The target is a YdhG-like domain-containing protein from Gammaproteobacteria.

Target sequence: MVDNKTQPTQNSVLDFVETIVHKQRKADALELLDIFADVTKQQAVLWGSIIGYGTYSYQTADKKTHQSMRTGFSPRKQNLALYIMVGFNEFEEKMQQLGKYKTGKSCLYINKLSDVDQQVLRELIQLSLDEMARRYPICVKQDV

Starting minibinder sequence: QSVEEMLEELREIAAENPSPEVQELLQEFEEVLSSGEEDEYLDKEEFAEDSLFMARFYAAMNQ

Structure prediction before any mutation:
Amino acid sequence: MVDNKTQPTQNSVLDFVETIVHKQRKADALELLDIFADVTKQQAVLWGSIIGYGTYSYQTADKKTHQSMRTGFSPRKQNLALYIMVGFNEFEEKMQQLGKYKTGKSCLYINKLSDVDQQVLRELIQLSLDEMARRYPICVKQDV
Amino acid sequence: QSVEEMLEELREIAAENPSPEVQELLQEFEEVLSSGEEDEYLDKEEFAEDSLFMARFYAAMNQ
């Protein structure tokens, strides 16, 4: 069950980023706000400590309505986590060009933004959104 | 929320939604816990939170 009951405004996102103590991570988070906004064309929404882009609604089998995000990032204690919901199997060439990172199943972890090629990162995010739309049309067809 | 409690929730999600994606998330999480290793990318609590977030996503999309 998705447990995201709070939908803070853009103001809450900037307030959250201002709380980051780690100087480099705060600067990177501010730059990631720009990168994700540019690529997604969506407004940032705070989900706990996750800055999400592309809010959509879906219904589970029990008829409850939930909300989620198509992609996003979270400034963490040790790194920056980027959420590539469809995983990385389709993007092997881009991952080889990206730089220094570690992945979990659907999360990309980087220590700092300068460890990766920002153009390649922008392309990866765009490709992930295209694949999200292809696999899960519900995430993009809310108001069409 | 302890890491152990998050693992039990992930196991419940995997039992109810046995998709390849959720099973891979569970396996990955269990491997991280059993390894005992830390590195510059890994905070076990944060990794657990990420795993649950993604498992909930995949469970919802695979229904």

All structures and binding outcomes here are computed, not measured.

## Step 1: F57W

Q: The binder's F57, in helix 3, rests against target M85, M132 and Y136. Will the target be bound less tightly after F57W?

A: No, it is predicted to be bound more tightly. Tryptophan keeps those contacts and adds a hydrogen bond to target Y56, which probably explains the gain. This variant becomes the incumbent, the design to beat.

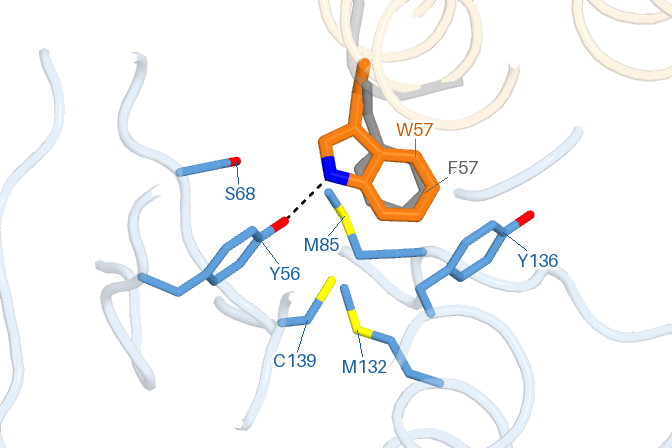
F57W near target Y56, M85, M132 and Y136, with the old side chain gray, the new one orange and target residues blue. The close-ups each come from a single predicted structure, whose polar contacts are dashed; a bond that most other predictions lack is treated as absent in the text.

## Step 2: D39P

Q: Binder loop residue D39 forms a salt bridge with target K102. True or false: the D39P variant binds less tightly than the incumbent.

A: True, predicted binding is far weaker. Proline makes no lasting contact and the binder shifts, perhaps reflecting both lost charge and a stiffer loop.

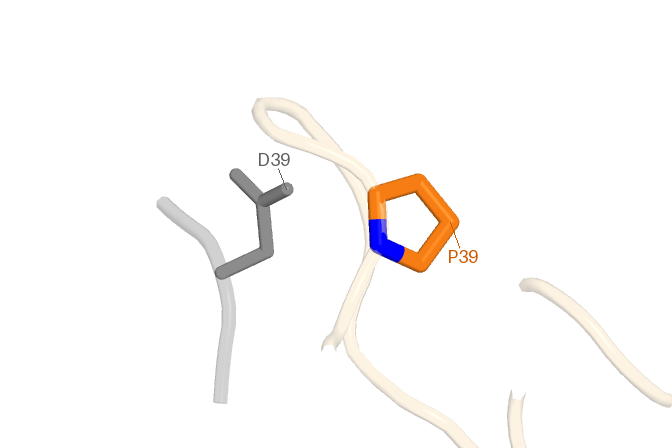
D39P, with the old binder overlaid on the new pose and no target residue close enough to draw.

## Step 3: L42V

Q: Binder loop residue L42 leans on target K102 and Y109. Could L42V cost the binder some grip?

A: No, the modelled grip stays about the same. Valine only grazes target N79, suggesting that leucine's contacts contribute little. The incumbent stays.

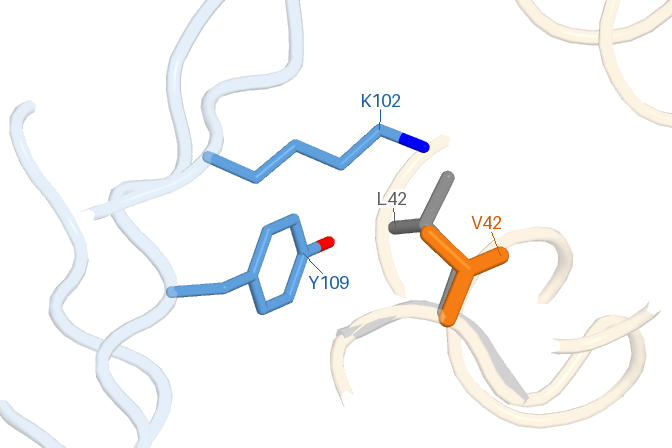
L42V beside target K102 and Y109.

## Step 4: W57E

Q: The binder's W57 hydrogen-bonds to target Y56 and lies against M85, M132 and Y136. Can the W57E variant out-bind the incumbent?

A: No, it is predicted to fall far short. Glutamate hydrogen-bonds to target S68 but keeps only M85 of the former partners. A small, charged side chain seems ill suited to this largely hydrophobic pocket.

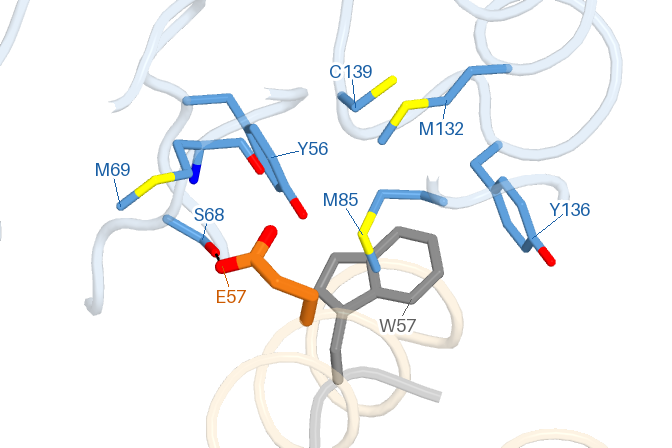
W57E among target Y56, S68, M85, M132 and Y136.

## Step 5: M61V

Q: The binder's M61, late in helix 3, touches target Y58 and Y136. Does M61V improve affinity?

A: No, computed affinity is about steady. Valine retains target Y136, so methionine's longer reach appears dispensable. The incumbent stays.

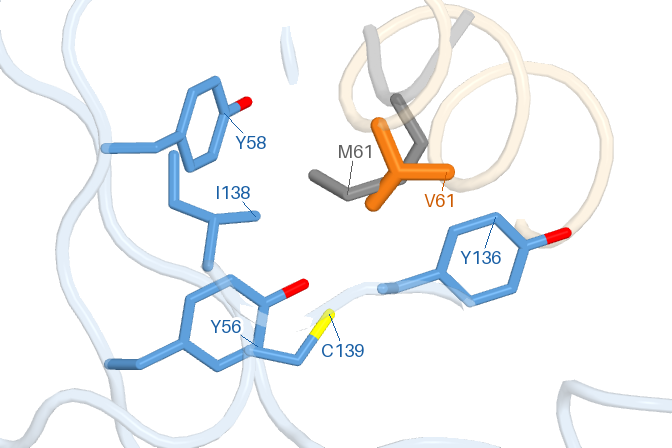
M61V near target Y58 and Y136.

## Step 6: L42V, D43T, M61V

Q: Binder L42 contacts target K102 and Y109, its loop neighbor D43 brushes target Q78, and binder M61 meets target Y58 and Y136. Evaluate the combined effect of L42V, D43T and M61V on affinity.

A: Predicted affinity increases, and all three swaps join F57W in the new incumbent. V42 touches target Y109, T43 has no stable partner, and V61 meets target Y136 and I138. Binder E46 gains a hydrogen bond to target N79, and binder W57 gains one to the target's M69 backbone. Both valine swaps tie individually, but D43T is untested alone, so it or the combination could be responsible.

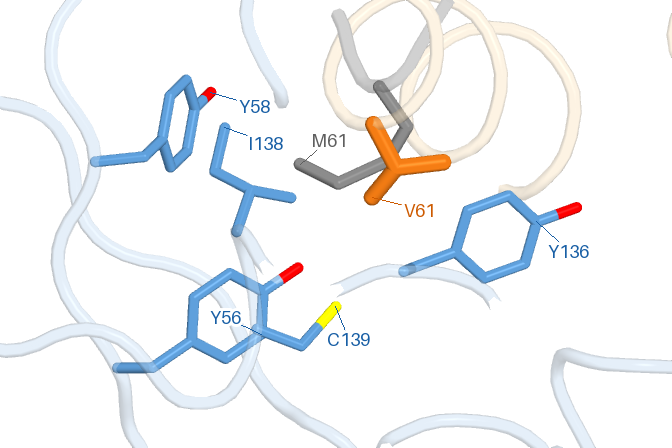
M61V near target Y58, Y136 and I138.

## Step 7: V42Y

Q: The binder's V42 sits against target Y109. Will the target be bound less tightly after V42Y?

A: No, about equally tightly in the model. Tyrosine reaches target K102 as well as Y109, while binder E46 loses its bond to target N79. The position seems tolerant of size, and the incumbent keeps valine.

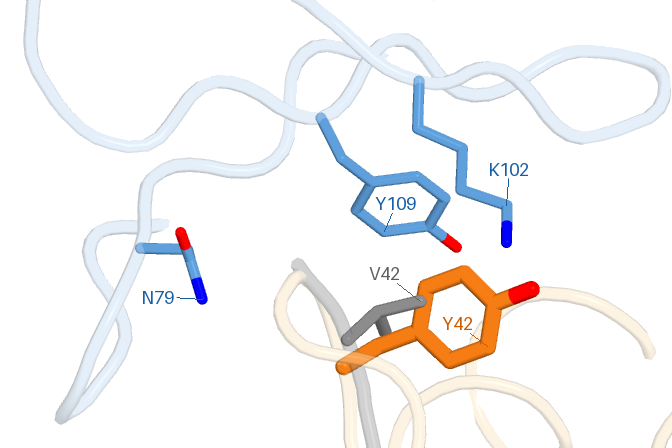
V42Y beside target N79, K102 and Y109.

## Step 8: E28Y, D50F, V61F

Q: Binder E28, in helix 2, contacts target G104 and K105. Binder D50, in helix 3, forms a salt bridge with target R76 and hydrogen bonds with Y83 and Y109. Binder V61 touches target Y136 and I138. True or false: E28Y, D50F and V61F together weaken binding.

A: True, predicted binding is much weaker. The binder docks differently: Y28 skims target R76 and Y109, F50 meets target T6, I50, M69 and Y83, and F61 adds target Y58. Losing aspartate's polar network may matter, but no swap is isolated.

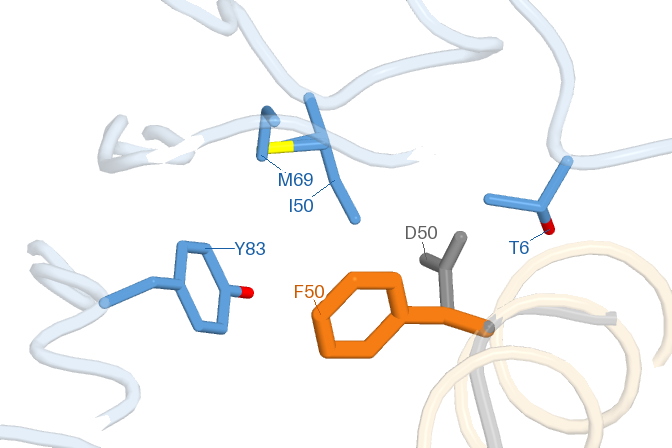
D50F near target T6, I50, M69 and Y83, with the old binder overlaid on the new pose.

## Step 9: E40T, Y41E, A60D

Q: In the binder's loop, E40 grazes target N111, and Y41 nestles among target Y101, K102, Y109, I110 and N111. Binder A60, in helix 3, touches target Y58. Could E40T, Y41E and A60D cost some grip?

A: Yes, the modelled grip loosens greatly. T40 brushes target Q78, E41 pairs with target K102 and hydrogen-bonds to N111, and D60 hydrogen-bonds to target Y58. These polar links may not repay the lost aromatic packing, though any of the swaps could contribute.

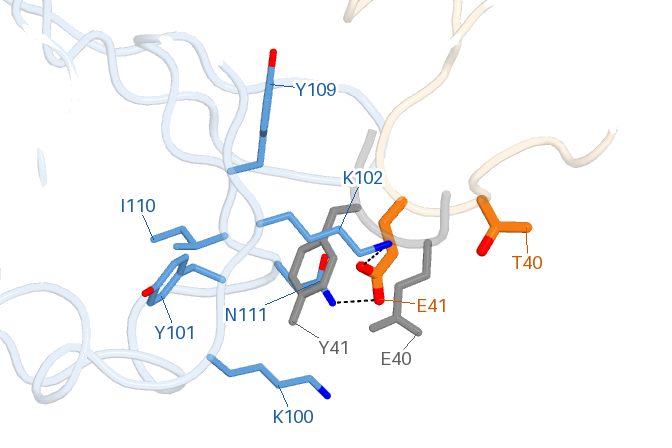
Y41E and E40T near target Y101, K102, Y109 and N111.

## Step 10: M54L, W57I, A60M

Q: Along binder helix 3, M54 touches target M85 and S106, W57 fills the pocket by target M132, and A60 meets target Y58. Can a variant with M54L, W57I and A60M out-bind the incumbent?

A: No, it falls far short in the prediction. L54 keeps the same partners and M60 adds target H66, but I57 retains only target M85. Losing tryptophan's bulk and hydrogen bonds is a plausible cause, not isolated here.

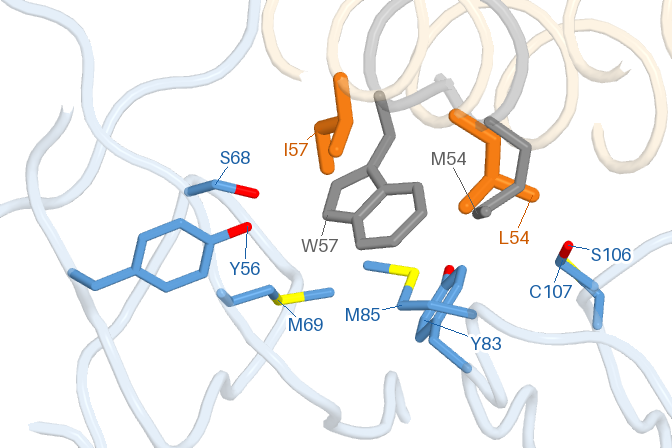
W57I and M54L near target Y56, M69, M85 and S106.

## Step 11: E28H, D50K, F53V

Q: Binder E28 contacts target G104 and K105, and binder D50 pairs with target R76. Binder F53, in helix 3, covers target T6, I50, M69 and Y83. Do E28H, D50K and F53V improve affinity?

A: No, predicted affinity drops sharply. The binder cannot be placed reliably, so its new contacts are unknown. Lysine might repel target R76, and valine might leave a gap.

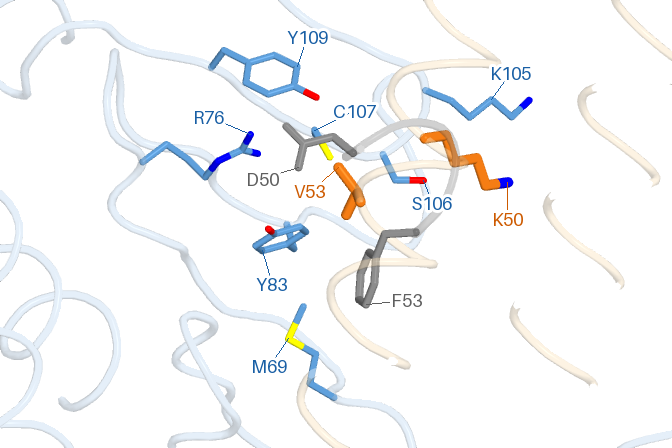
F53V and D50K with target M69, R76, Y83 and Y109.

## Step 12: E21W, D50W, V61S

Q: Binder E21, in helix 2, touches target K105, binder D50 bonds to target R76, Y83 and Y109, and binder V61 meets target Y136 and I138. Evaluate the effect of E21W, D50W and V61S on affinity.

A: Computed affinity decreases greatly. In a different pose, W21 adds a hydrogen bond to target S106, W50 lies on target I50, M69, Y83 and M85, and S61 keeps only target Y136. Losing aspartate's network is again a possible cause.

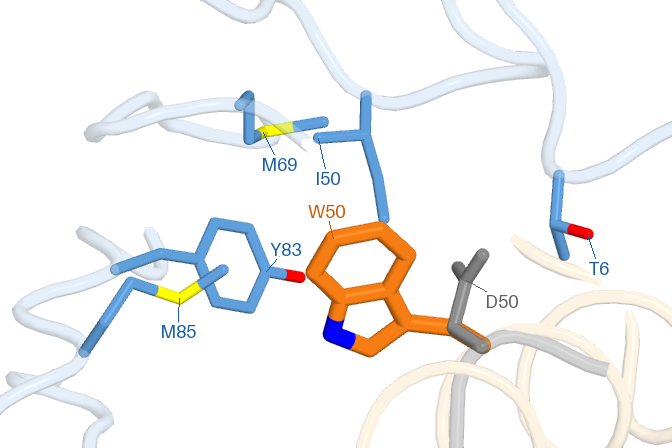
D50W near target I50, M69, Y83 and M85, with the old binder overlaid on the new pose.

## Step 13: E28Y, V42D, M54H

Q: Binder E28 hydrogen-bonds to the target's K105 backbone, binder V42 touches target Y109, and binder M54 meets target M85 and S106. Will the target be bound less tightly after E28Y, V42D and M54H?

A: Yes, far less tightly in the model. Y28 has no lasting partner, D42 grazes target R76 and K77, and H54 contacts target Y83 and M85. The binder shifts and helix 2 loses its hold on target K105, which may explain the drop without singling out a swap.

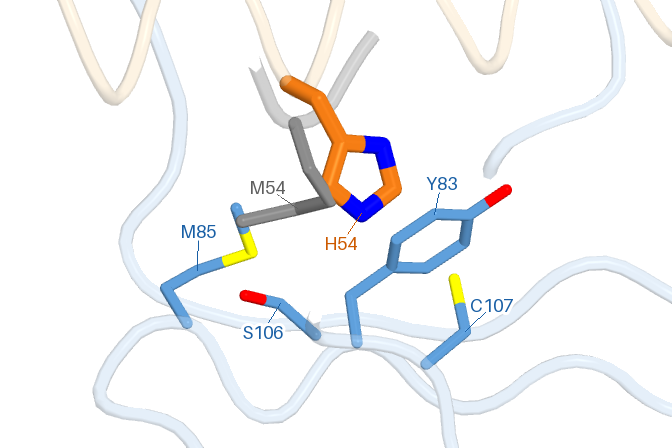
M54H beside target Y83, M85 and S106.

## Step 14: D50H

Q: The binder's D50 links target R76, Y83 and Y109. True or false: the D50H variant binds less tightly than the incumbent.

A: True, it is predicted to bind less tightly. Histidine occupies the same site and still hydrogen-bonds to target Y83, but loses the R76 salt bridge and the Y109 hydrogen bond. This lone swap suggests that the carboxylate itself matters.

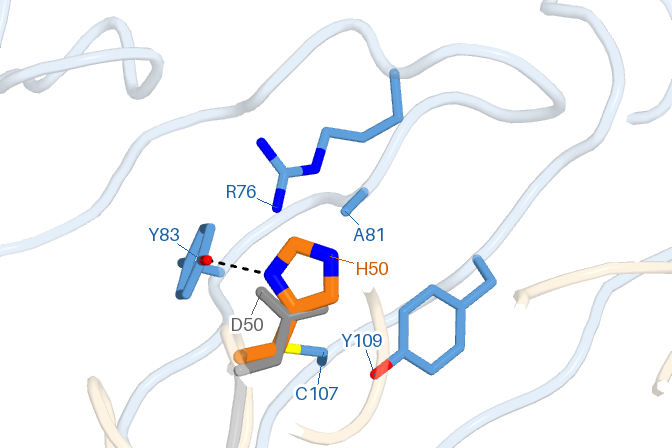
D50H among target R76, Y83 and Y109.

## Step 15: R56T

Q: The binder's R56, in helix 3, lies against target K5 although both are positive. Could R56T cost some grip?

A: Yes, the predicted grip loosens. Threonine makes no lasting contact, and binder W57 loses its links to target M69 and C139. Arginine's packing, and perhaps its support of that neighbor, may outweigh the repulsion.

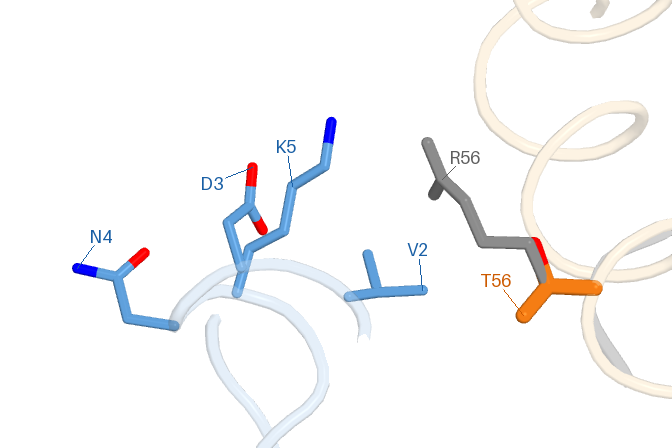
R56T near target V2, D3, N4 and K5.

## Step 16: W57M

Q: The binder's W57 hydrogen-bonds to target Y56 and the M69 backbone, and touches M85, M132, Y136 and C139. Can the W57M variant out-bind the incumbent?

A: No, it is predicted to fall short. Methionine contacts target M69, R70 and M85 without those hydrogen bonds. Hydrophobicity alone apparently cannot replace the broad indole ring.

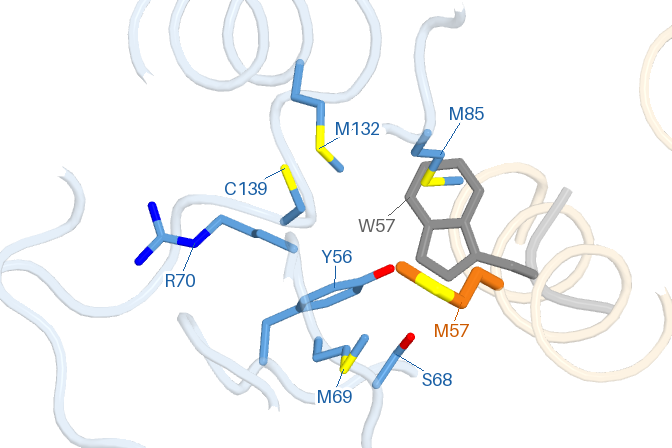
W57M among target Y56, M69, R70, M85 and M132.

## Step 17: E21K, F53V, V61I

Q: Binder E21 touches target K105, binder F53 covers target T6, I50, M69 and Y83, and binder V61 meets target Y136 and I138. Do E21K, F53V and V61I improve affinity?

A: No, computed affinity drops steeply. K21 sits near the positive target R135, V53 scarcely reaches target I50, and I61 keeps only target Y136. Repulsion and lost packing may both contribute.

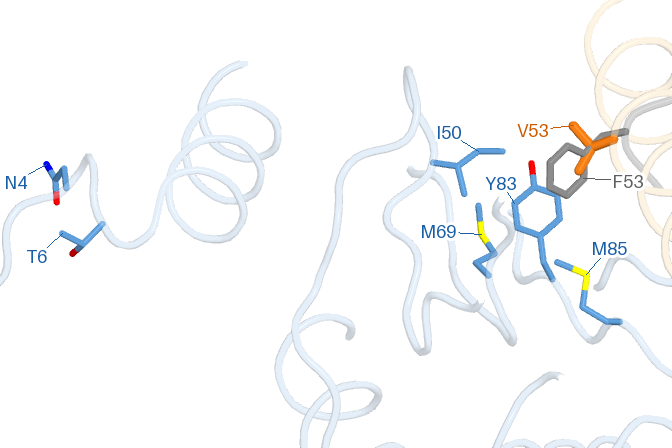
F53V near target T6, I50, M69 and Y83.

## Step 18: Y41A, E46Q, Q63Y

Q: Binder Y41 nestles by target Y101 and Y109, binder E46 in helix 3 hydrogen-bonds to target N79, and the binder's terminal Q63 contacts target Q59 and T60. Evaluate the effect of Y41A, E46Q and Q63Y on affinity.

A: Predicted affinity decreases. Q46 still bonds to target N79 and Y63 contacts target T60 and A61, but A41 keeps only its backbone bond to target N79. The missing ring at binder position 41 is a likely but unproven cause.

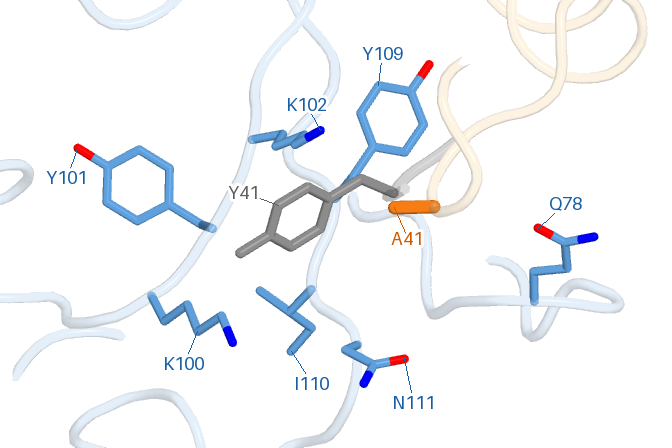
Y41A near target Y101, K102, Y109 and N111.

## Step 19: Y41F, F53V, Y58I

Q: Binder Y41 rests by target Y101 and Y109, and binder F53 by target M69 and Y83. The binder's Y58, in helix 3, hydrogen-bonds to the target's M85 backbone and touches K105 and Y136. Will the target be bound less tightly after Y41F, F53V and Y58I?

A: Yes, much less tightly by prediction. F41 preserves tyrosine's contacts, but V53 keeps only target I50, I58 touches only target M85, and binder W57 loses its hydrogen bonds. Shrinking the helix 3 aromatics is the likelier explanation, though the swaps are not separated.

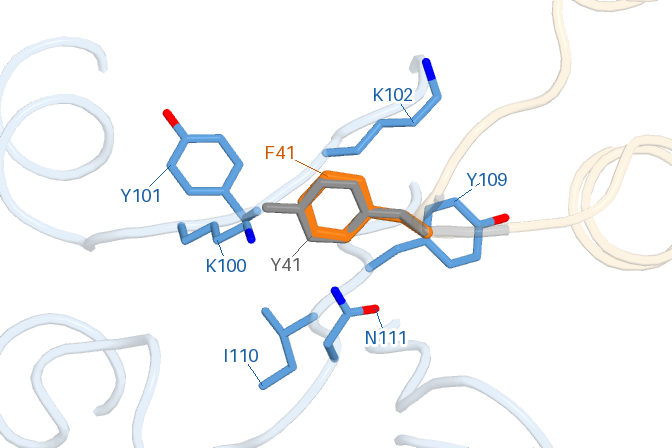
Y41F near target K100, Y101, K102 and Y109.

## What the predictions favor

The best design comes from step 6 and carries L42V, D43T, F57W and M61V. It is predicted to bind far better than the start, with a confidently modelled interface.

Final sequence: QSVEEMLEELREIAAENPSPEVQELLQEFEEVLSSGEEDEYVTKEEFAEDSLFMARWYAAVNQ

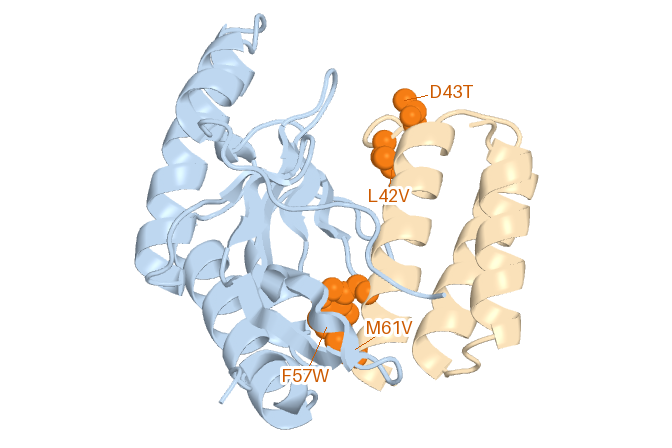
The final complex, with the target pale blue, the binder pale orange and the side chains changed by L42V, D43T, F57W and M61V as orange spheres.

The predictions favor an interface carried by binder helix 3. Single swaps support tryptophan at 57 for packing and hydrogen bonding, aspartate at 50 facing target R76, Y83 and Y109, arginine over threonine at 56, and aspartate over proline at loop position 39. Combined swaps suggest, less firmly, keeping aromatics at binder positions 41, 53 and 58, and glutamate at 28 against target K105.

Binder position 42 accepts leucine, valine or tyrosine, and 61 accepts methionine or valine, with the valines favored alongside T43. The predictions discourage shrinking the aromatic anchors, putting charge in their place, or giving up the carboxylate at binder position 50.